The target is a cytoplasmic protein from Enterobacterales.

Target sequence: MQGADIQRIAIEAAERLPAAESSYPFGPAHQVYKVCGKVFLLLTVLRGVPIITLKCQPQQAELHRAIYPSITAGYHMNKQHWITVYPGDALSEGLIQQLVGDSYQQVVKGIPASRRPVWVG

Starting nanobody, numbered sequentially along the chain: QVQLVESGGALVQPGGSLRLSCAASGFSVSDYILRWYRQAPGKEREWVAGMLAEIGFTSYEDSVKGRFTISRDDARNTVYLQMNSLKPEDTAVYYCNVEMYRDYWGQGTQVTVSS

This is the structural model for those sequences.
């Protein structure tokens, strides 16, 4: 799966999520998706390669890195981990959709219940 | 209440260095997008640098790459802009910004690069 396809699929998935908003806070090369002001998806180009970066639980991040050569650690933190998805042949549309949805849920869990998006149905 | 207070602006000679501080309150700097903008007299406010602290992501406007560094201190809830190799073209009011459900801005701090 090429980086342009990864980014397209991730955008389409993020656009379906309640209260998700996009912007370009670092210029046109760096698109983010946020929920209640917190980022759950970054789309950028790293050394000429289109990539996405997503929030992921530490155990799941380790599993994805073990299975998919094109998934790497994005950032290391004690409470939360991020993964970076590079172009790679083993990636599927369903996996990208799952990673975006999971990232969104991880971010929402970190938001006080009174500020969380209201789910429709 | 969300508040941003910039400090550290000064008059410096070309080639000099300066560190700007942005003290934040009402939110954690590690949770949101933090940016520095600047506005020179008679010009539009322009983006300079930004970071998403959770992932260690930083990005810079082309004219400041390699000279400016954005960083943070989570214990002090403060964002910094280290400015090295300053040029007269860097003369501007520098603003700290946080992107949440809306943008919040500080009052600005004046940086003047002149011999």
């Amino acid at each position: 799966m090429q980086g342009a396809d990864i980014q397209r699929i991730a955008i389409e998935a993020a656009e379906r999520l309640p209260a998700a908003e996009s912007s370009y806070p670092f210029g046109p090369a760096h698109q983010v998706y946020k929920v209640c002001g917190k980022v759950f998806l970054l789309l950028t180009v790293l050394r000429g390669v289109p990539i996405i970066t997503l929030k992921c639980q530490p155990q799941q991040a380790e599993l994805h890195r073990a299975i998919y050569p094109s998934i790497t650690a994005g950032y290391h933190m004690n409470k939360q981990h991020w993964i970076t998805v590079y172009p790679g042949d083993a990636l599927s549309e369903g996996l990208i959709q799952q990673l975006v949805g999971d990232s969104y849920q991880q971010v929402v869990k970190g938001i006080p219940a009174s500020r969380r998006p209201v789910w429709v149905g | 209440q969300v508040q941003l207070v910039e400090s550290g602006g000064a008059l410096v000679q070309p080639g000099g260095s300066l560190r700007l501080s942005c003290a934040a309150s009402g939110f954690s700097v590690s949770d949101y997008i933090l940016r520095w903008y600047r506005q020179a007299p008679g010009k539009e406010r322009e983006w300079v640098a930004g970071m998403l602290a959770e992932i260690g992501f930083t990005s810079y406007e082309d004219s400041v790459k390699g000279r400016f560094t954005i960083s943070r201190d989570d214990a002090r809830n403060t964002v910094y802009l280290q400015m090295n190799s300053l040029k007269p073209e860097d003369t501007a009011v520098y603003y700290c910004n946080v992107e949440m459900y809306r943008d919040y801005w500080g009052q600005g701090t004046q940086v003047t690069v002149s011999s």

Every structure and outcome here is a computed prediction, and none has been measured in a lab.

## Variant 1: G50I

For the G50I variant, predicted affinity falls sharply relative to the starting design. G50, in the binder's CDR2, just grazes target F26, and with isoleucine there the complex cannot be placed reliably. There may simply be no room for a branched side chain.

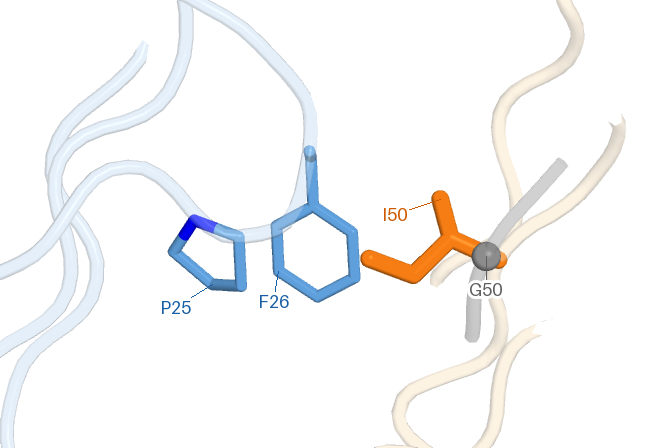
G50I beside target P25 and F26, with the old side chain in gray, the new one in orange and target residues in blue. Here and below, any dashes link polar atoms that lie close in one sampled model; the text goes by what most predictions agree on, which may be fewer bonds.

## Variant 2: F57L

With F57L, the predicted binding outlook is neutral. In CDR2, leucine rests against target F26, H30 and L42 just as phenylalanine does, so this patch appears to accept a hydrophobic side chain without a ring. We keep phenylalanine.

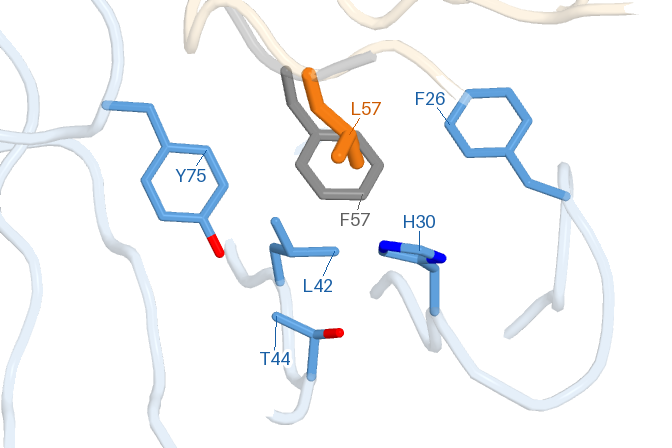
F57L with target F26, H30 and L42.

## Variant 3: A53S/E54G/G56D/M100I

Next comes A53S/E54G/G56D/M100I, and predicted binding goes down. Glycine cannot supply the salt bridge that binder E54 makes with target K55, and aspartate replaces a glycine right beside target Y75. With no trustworthy pose, we cannot single out a cause.

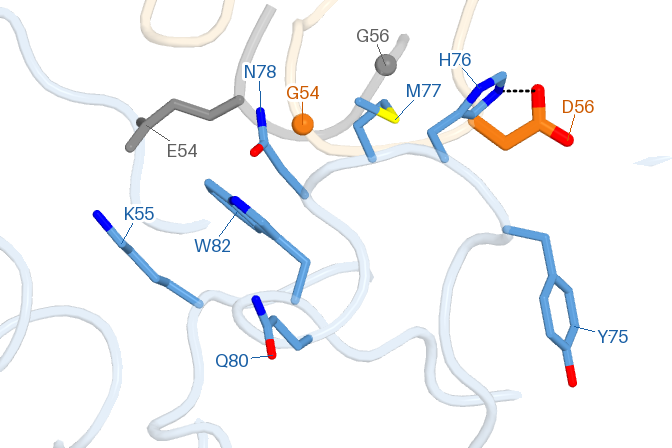
E54G and G56D near target K55, Y75 and W82.

## Variant 4: Y32L/F57D

Following Y32L/F57D, predicted affinity is maintained. In CDR1, leucine only skims target G37 and K38, where tyrosine sits snugly. Binder D57 gives up contact with target F26 but hydrogen-bonds to H30, Y75 and H76. Polar gains may offset lost packing, and we stay with the starting design.

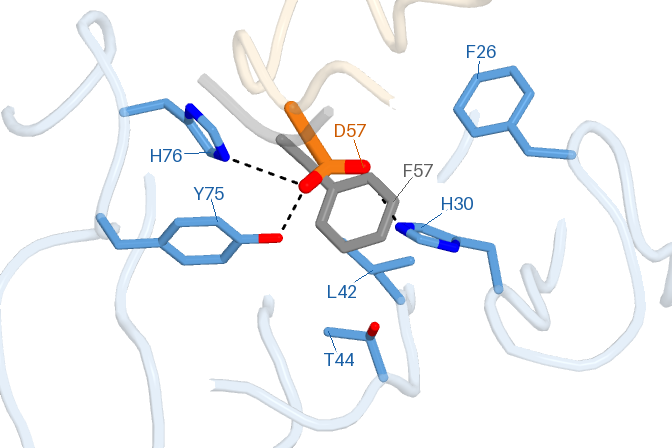
F57D among target F26, H30, Y75 and H76.

## Variant 5: R35M

The R35M variant is predicted to be much the weaker binder. R35, in CDR1, lies against target P25 and hydrogen-bonds to its backbone, while methionine yields no dependable pose. Methionine is long and flexible too, which suggests that the charged tip matters.

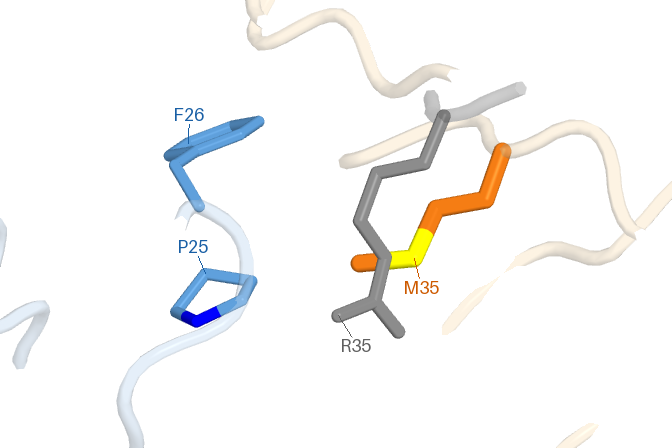
R35M next to target P25 and F26.

## Variant 6: E54A/M100I

For E54A/M100I, predicted affinity rises. Binder position 54 trades its salt bridge with target K55 for a backbone hydrogen bond to W82. In CDR3, M100 merely brushes target K34 and G37, whereas I100 makes a backbone hydrogen bond to K34.

Both new bonds use the main chain, so the loops may be seating better, though we cannot divide the credit. This becomes the best design so far.

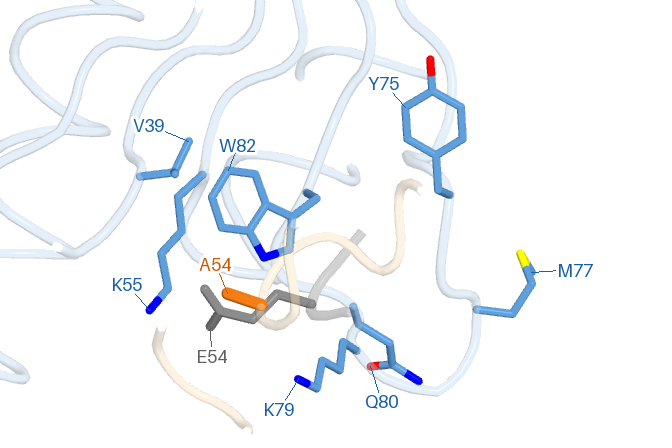
E54A near target K55 and W82.

## Variant 7: Y101R

The predicted outlook for Y101R is neutral. In CDR3, tyrosine leans on target C36, while arginine makes only glancing contact with C36 and R115. The ring seems to contribute little, and the change is set aside.

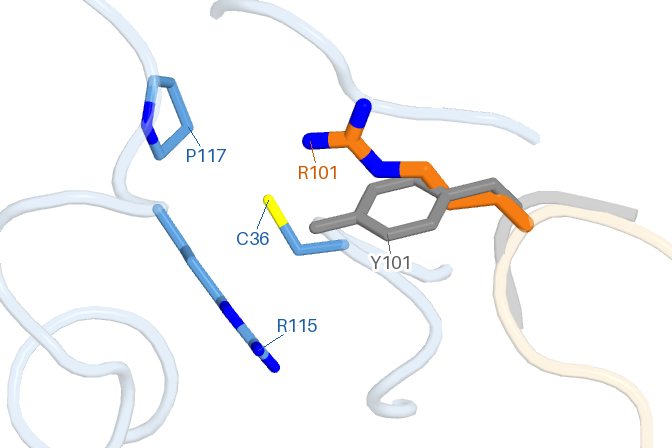
Y101R with target C36, R115 and P117.

## Variant 8: R35L/G50F/A53D/I55W

With R35L/G50F/A53D/I55W, predicted binding goes down steeply, and no credible pose emerges. The binder loses its charge at 35 and gains bulk at 50, echoing variants 5 and 1. Tryptophan might also crowd target Y75 and W82, where binder I55 fits.

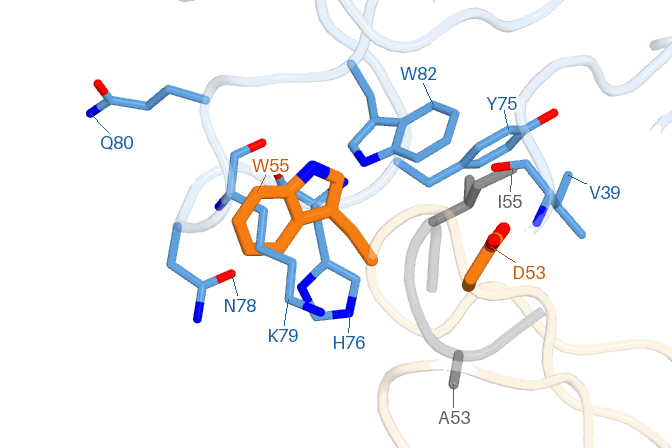
I55W and A53D, laid onto the earlier design's pose, near target Y75, N78 and W82.

## Variant 9: F57Y

Following F57Y, predicted affinity increases over the best design so far. Tyrosine keeps the ring's contacts with target F26, H30, L42 and Y75 and adds a hydrogen bond to H30, while binder S59 loses its own bond to that histidine. A ring with a hydroxyl plausibly suits a patch that is part greasy and part polar. We carry F57Y forward.

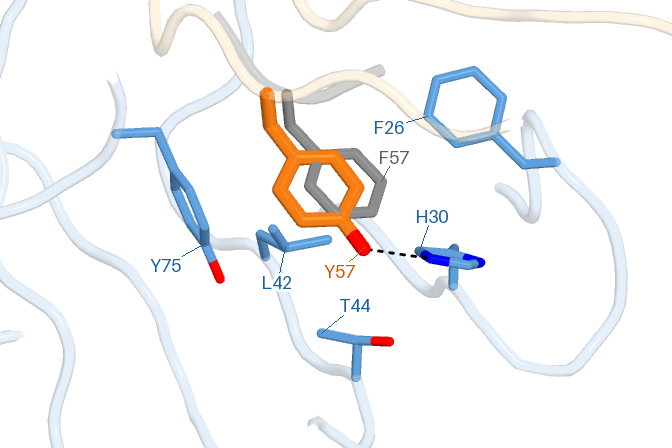
F57Y among target F26, H30, L42 and Y75.

## Variant 10: L52I

The L52I variant is predicted to bind neither more strongly nor more weakly. This CDR2 position keeps target F26 and L42 and swaps V32 for V39, while binder I55 picks up target L42 and T53. Either isomer seems to fill the hydrophobic space, so leucine stays.

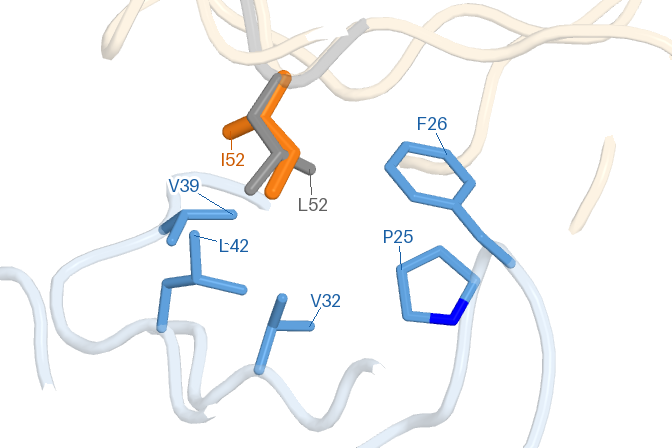
L52I with target F26, V32, V39 and L42.

## Variant 11: A53S/Y101R

For A53S/Y101R, predicted affinity stays level. Binder S53 loses alanine's faint contact with target N78, while R101 rests on target C36 and this time forms a salt bridge with E21. The contacts do not explain why that brings no gain, and the pair is not adopted.

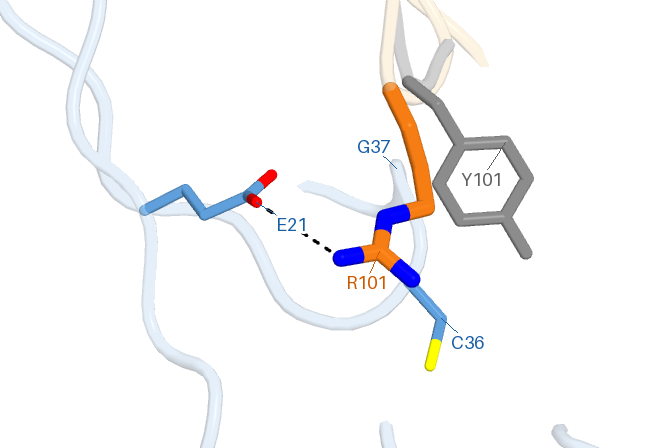
Y101R with target E21, C36 and G37.

## Variant 12: A54T/Y57V

The predicted outlook for A54T/Y57V is strongly negative, with no reliable pose. Threonine adds branching where the backbone of binder A54 bonds to target N78 and W82. Valine is probably too short to cover tyrosine's patch, and it has no hydroxyl for target H30. Either could be responsible.

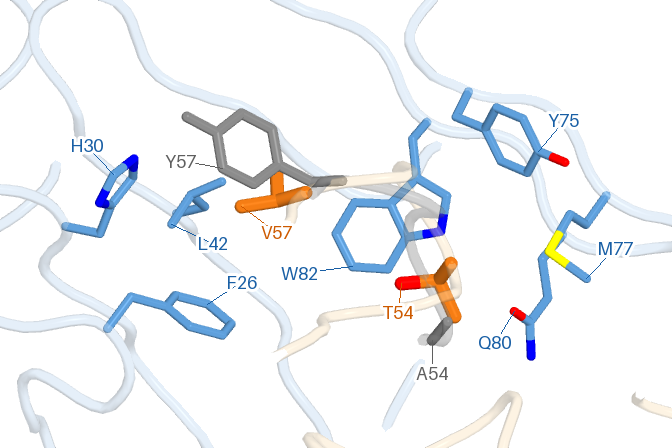
Y57V and A54T near target F26, H30, Y75 and W82.

## Variant 13: A53S/A54G/G56N/Y57E

With A53S/A54G/G56N/Y57E, predicted binding goes down a long way. The binder loses its ring at 57, and moving a glycine from 56 to 54 may reshape CDR2 where it meets target N78 and W82. The pose is too uncertain to tell.

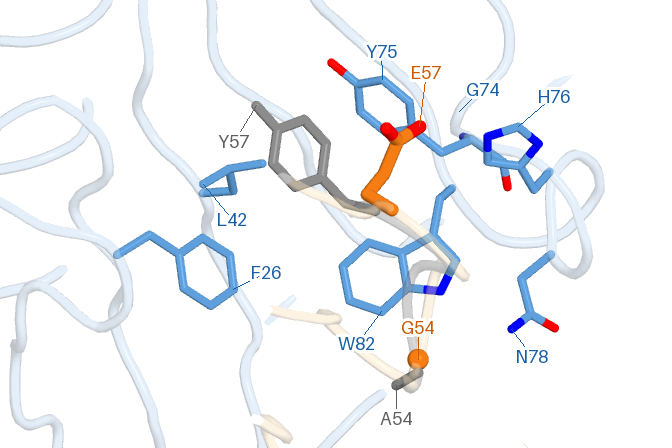
Y57E and A54G, laid onto the earlier design's pose, near target F26, Y75 and W82.

## Variant 14: S28T/A54G/G56N/Y57E

Following S28T/A54G/G56N/Y57E, predicted affinity decreases greatly, again without a settled pose. Binder S28, in CDR1, has no lasting contact with the target, so suspicion falls on the three CDR2 changes shared with variant 13.

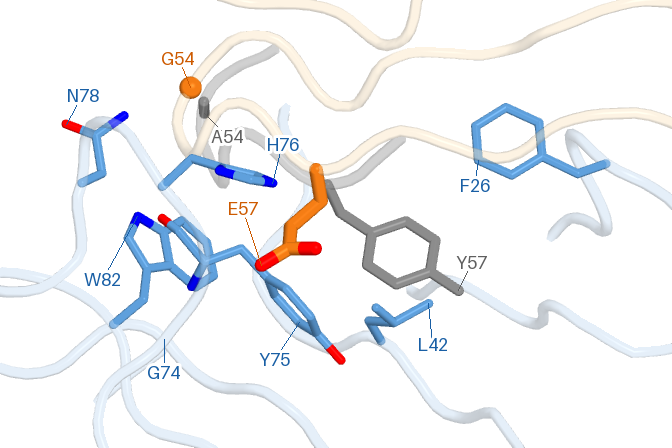
Y57E and A54G, placed on the earlier design's pose, with target L42, H76 and N78.

## Variant 15: Y32G

The Y32G variant is predicted to be the weaker binder. Glycine abandons target G37 and K38, and CDR3 loses the hydrogen bonds from binder E99 to target S23 and from binder I100 to target K34. A side chain at 32 may help brace the neighboring loop, something leucine perhaps still manages in variant 4.

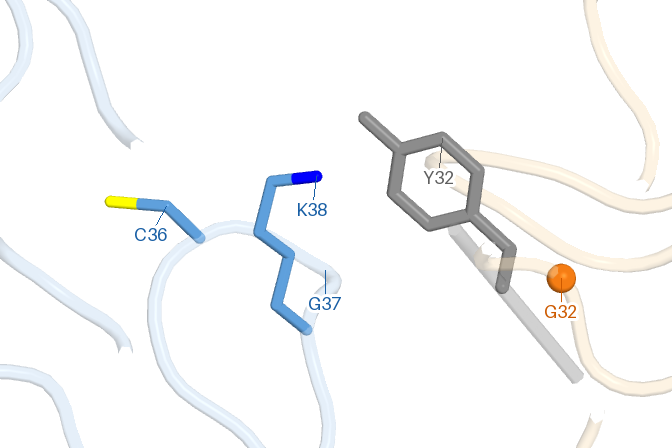
Y32G beside target C36, G37 and K38.

## Variant 16: L34T

For L34T, predicted affinity falls heavily, and the binder finds no convincing pose. Binder L34 hardly reaches target F26, so contacts do not explain this. The position usually points into a nanobody's core, where a smaller, polar residue could unsettle CDR1.

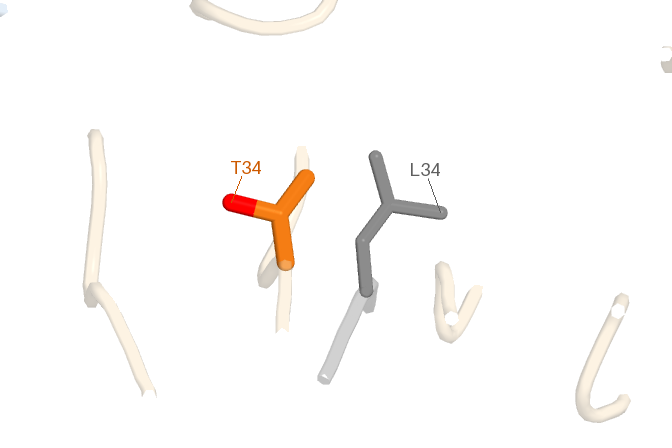
L34T, with no target residue close enough to be drawn.

## Variant 17: S28T/V29I/G56D/Y57D

The predicted outlook for S28T/V29I/G56D/Y57D is very negative, and the pose is unresolved. Binder positions 28 and 29 have no stable target contacts to lose, while the CDR2 changes put adjacent negative charges near target Y75 and H76. Aspartate at 57 is tolerated in variant 4, whereas every variant replacing G56 fares worse, though that change is never made alone.

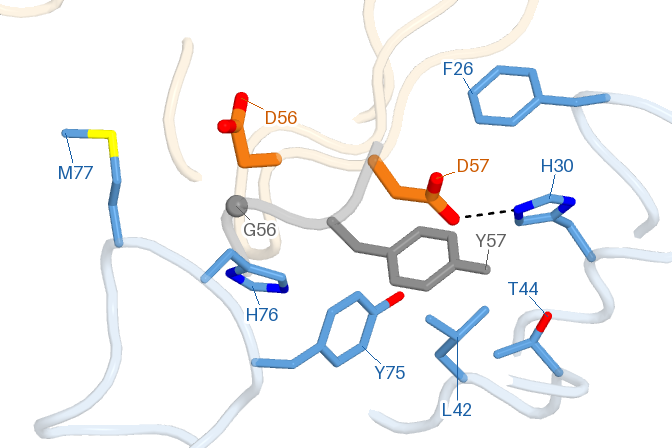
Y57D and G56D near target H30, Y75 and H76.

## Variant 18: S30K/Y57E

With S30K/Y57E, predicted binding goes down. Binder position 30 stays clear of the target before and after. Binder E57 hydrogen-bonds to target H30, Y75 and H76 but leaves F26, and binder I55 loses target Y75. The added polar contacts probably fail to repay what tyrosine provides, although S30K is not ruled out.

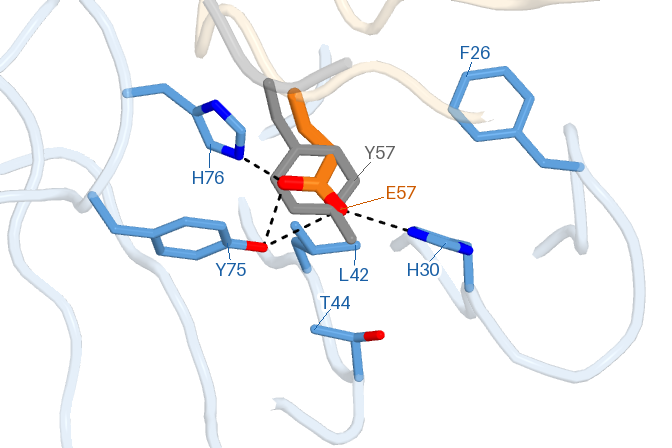
Y57E among target F26, H30, Y75 and H76.

## Variant 19: R35K/L52I/A53S/Y101R

Following R35K/L52I/A53S/Y101R, predicted affinity increases. Binder K35 stays against target P25 and F26 without arginine's hydrogen bond, so positive charge may count for more than that bond. Binder I52 exchanges target V32 for V39, S53 gains a backbone hydrogen bond to target N78, and R101 forms a salt bridge with target E21.

Apart from R35K, these changes look neutral in earlier variants. But R35K is never tried alone, so the gain belongs to the combination, and we keep all four.

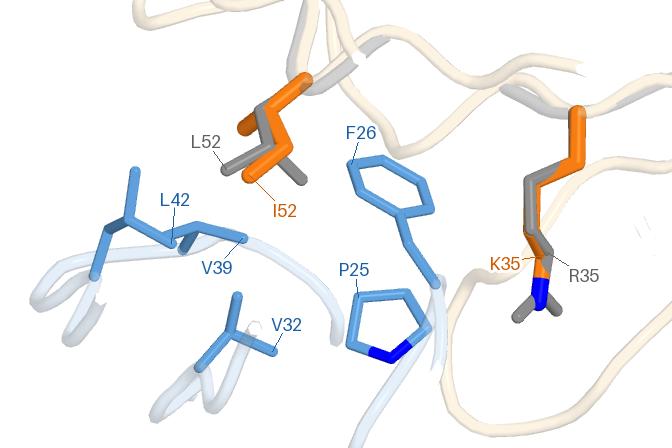
L52I and R35K with target P25, F26, V32 and V39.

## What this target wants

The best design overall carries R35K/L52I/A53S/E54A/F57Y/M100I/Y101R. It has a confidently modeled interface and is predicted to bind far better than the starting nanobody.

Final sequence: QVQLVESGGALVQPGGSLRLSCAASGFSVSDYILKWYRQAPGKEREWVAGMISAIGYTSYEDSVKGRFTISRDDARNTVYLQMNSLKPEDTAVYYCNVEIRRDYWGQGTQVTVSS

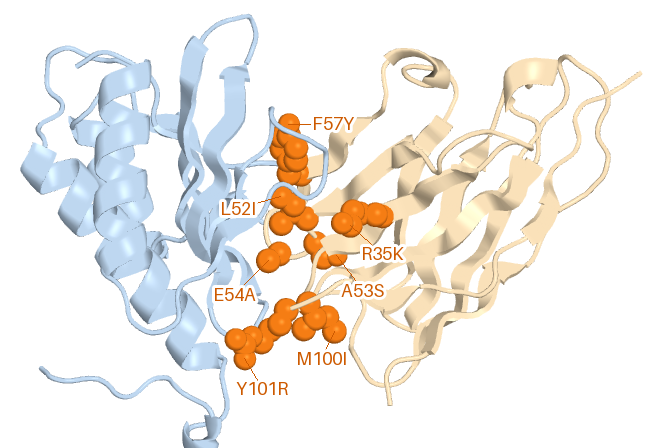
The whole final complex, with the target pale blue, the binder pale orange and side chains that differ from the start as orange spheres.

The predictions favor a largely hydrophobic center around target F26, formed by binder I33, W47, leucine or isoleucine at 52, and Y57. Tyrosine does best at 57, apparently because it combines packing with a hydrogen bond to target H30. Nearby, binder position 35 seems to need a long, positively charged side chain against target P25.

In the rest of CDR2, the predictions favor small residues at 53 and 54, here serine and alanine, whose backbones bond to target N78 and W82. Binder I55 adds hydrophobic contact with target L42, T53, Y75 and W82.

Around this center, binder Y32 covers target G37 and K38, and the backbone of I100 bonds to target K34. Binder D31, E99 and R101 pair with target K38, K34 and E21, respectively, though adding a salt bridge does not reliably improve predicted binding.

The predictions argue against bulk at binder position 50, an uncharged residue at 35, threonine at 34 and glycine at 32. Less certainly, since these changes only come in combination, they also discourage replacing G56, putting glycine or threonine at 54, and trading Y57 for valine or an acidic residue.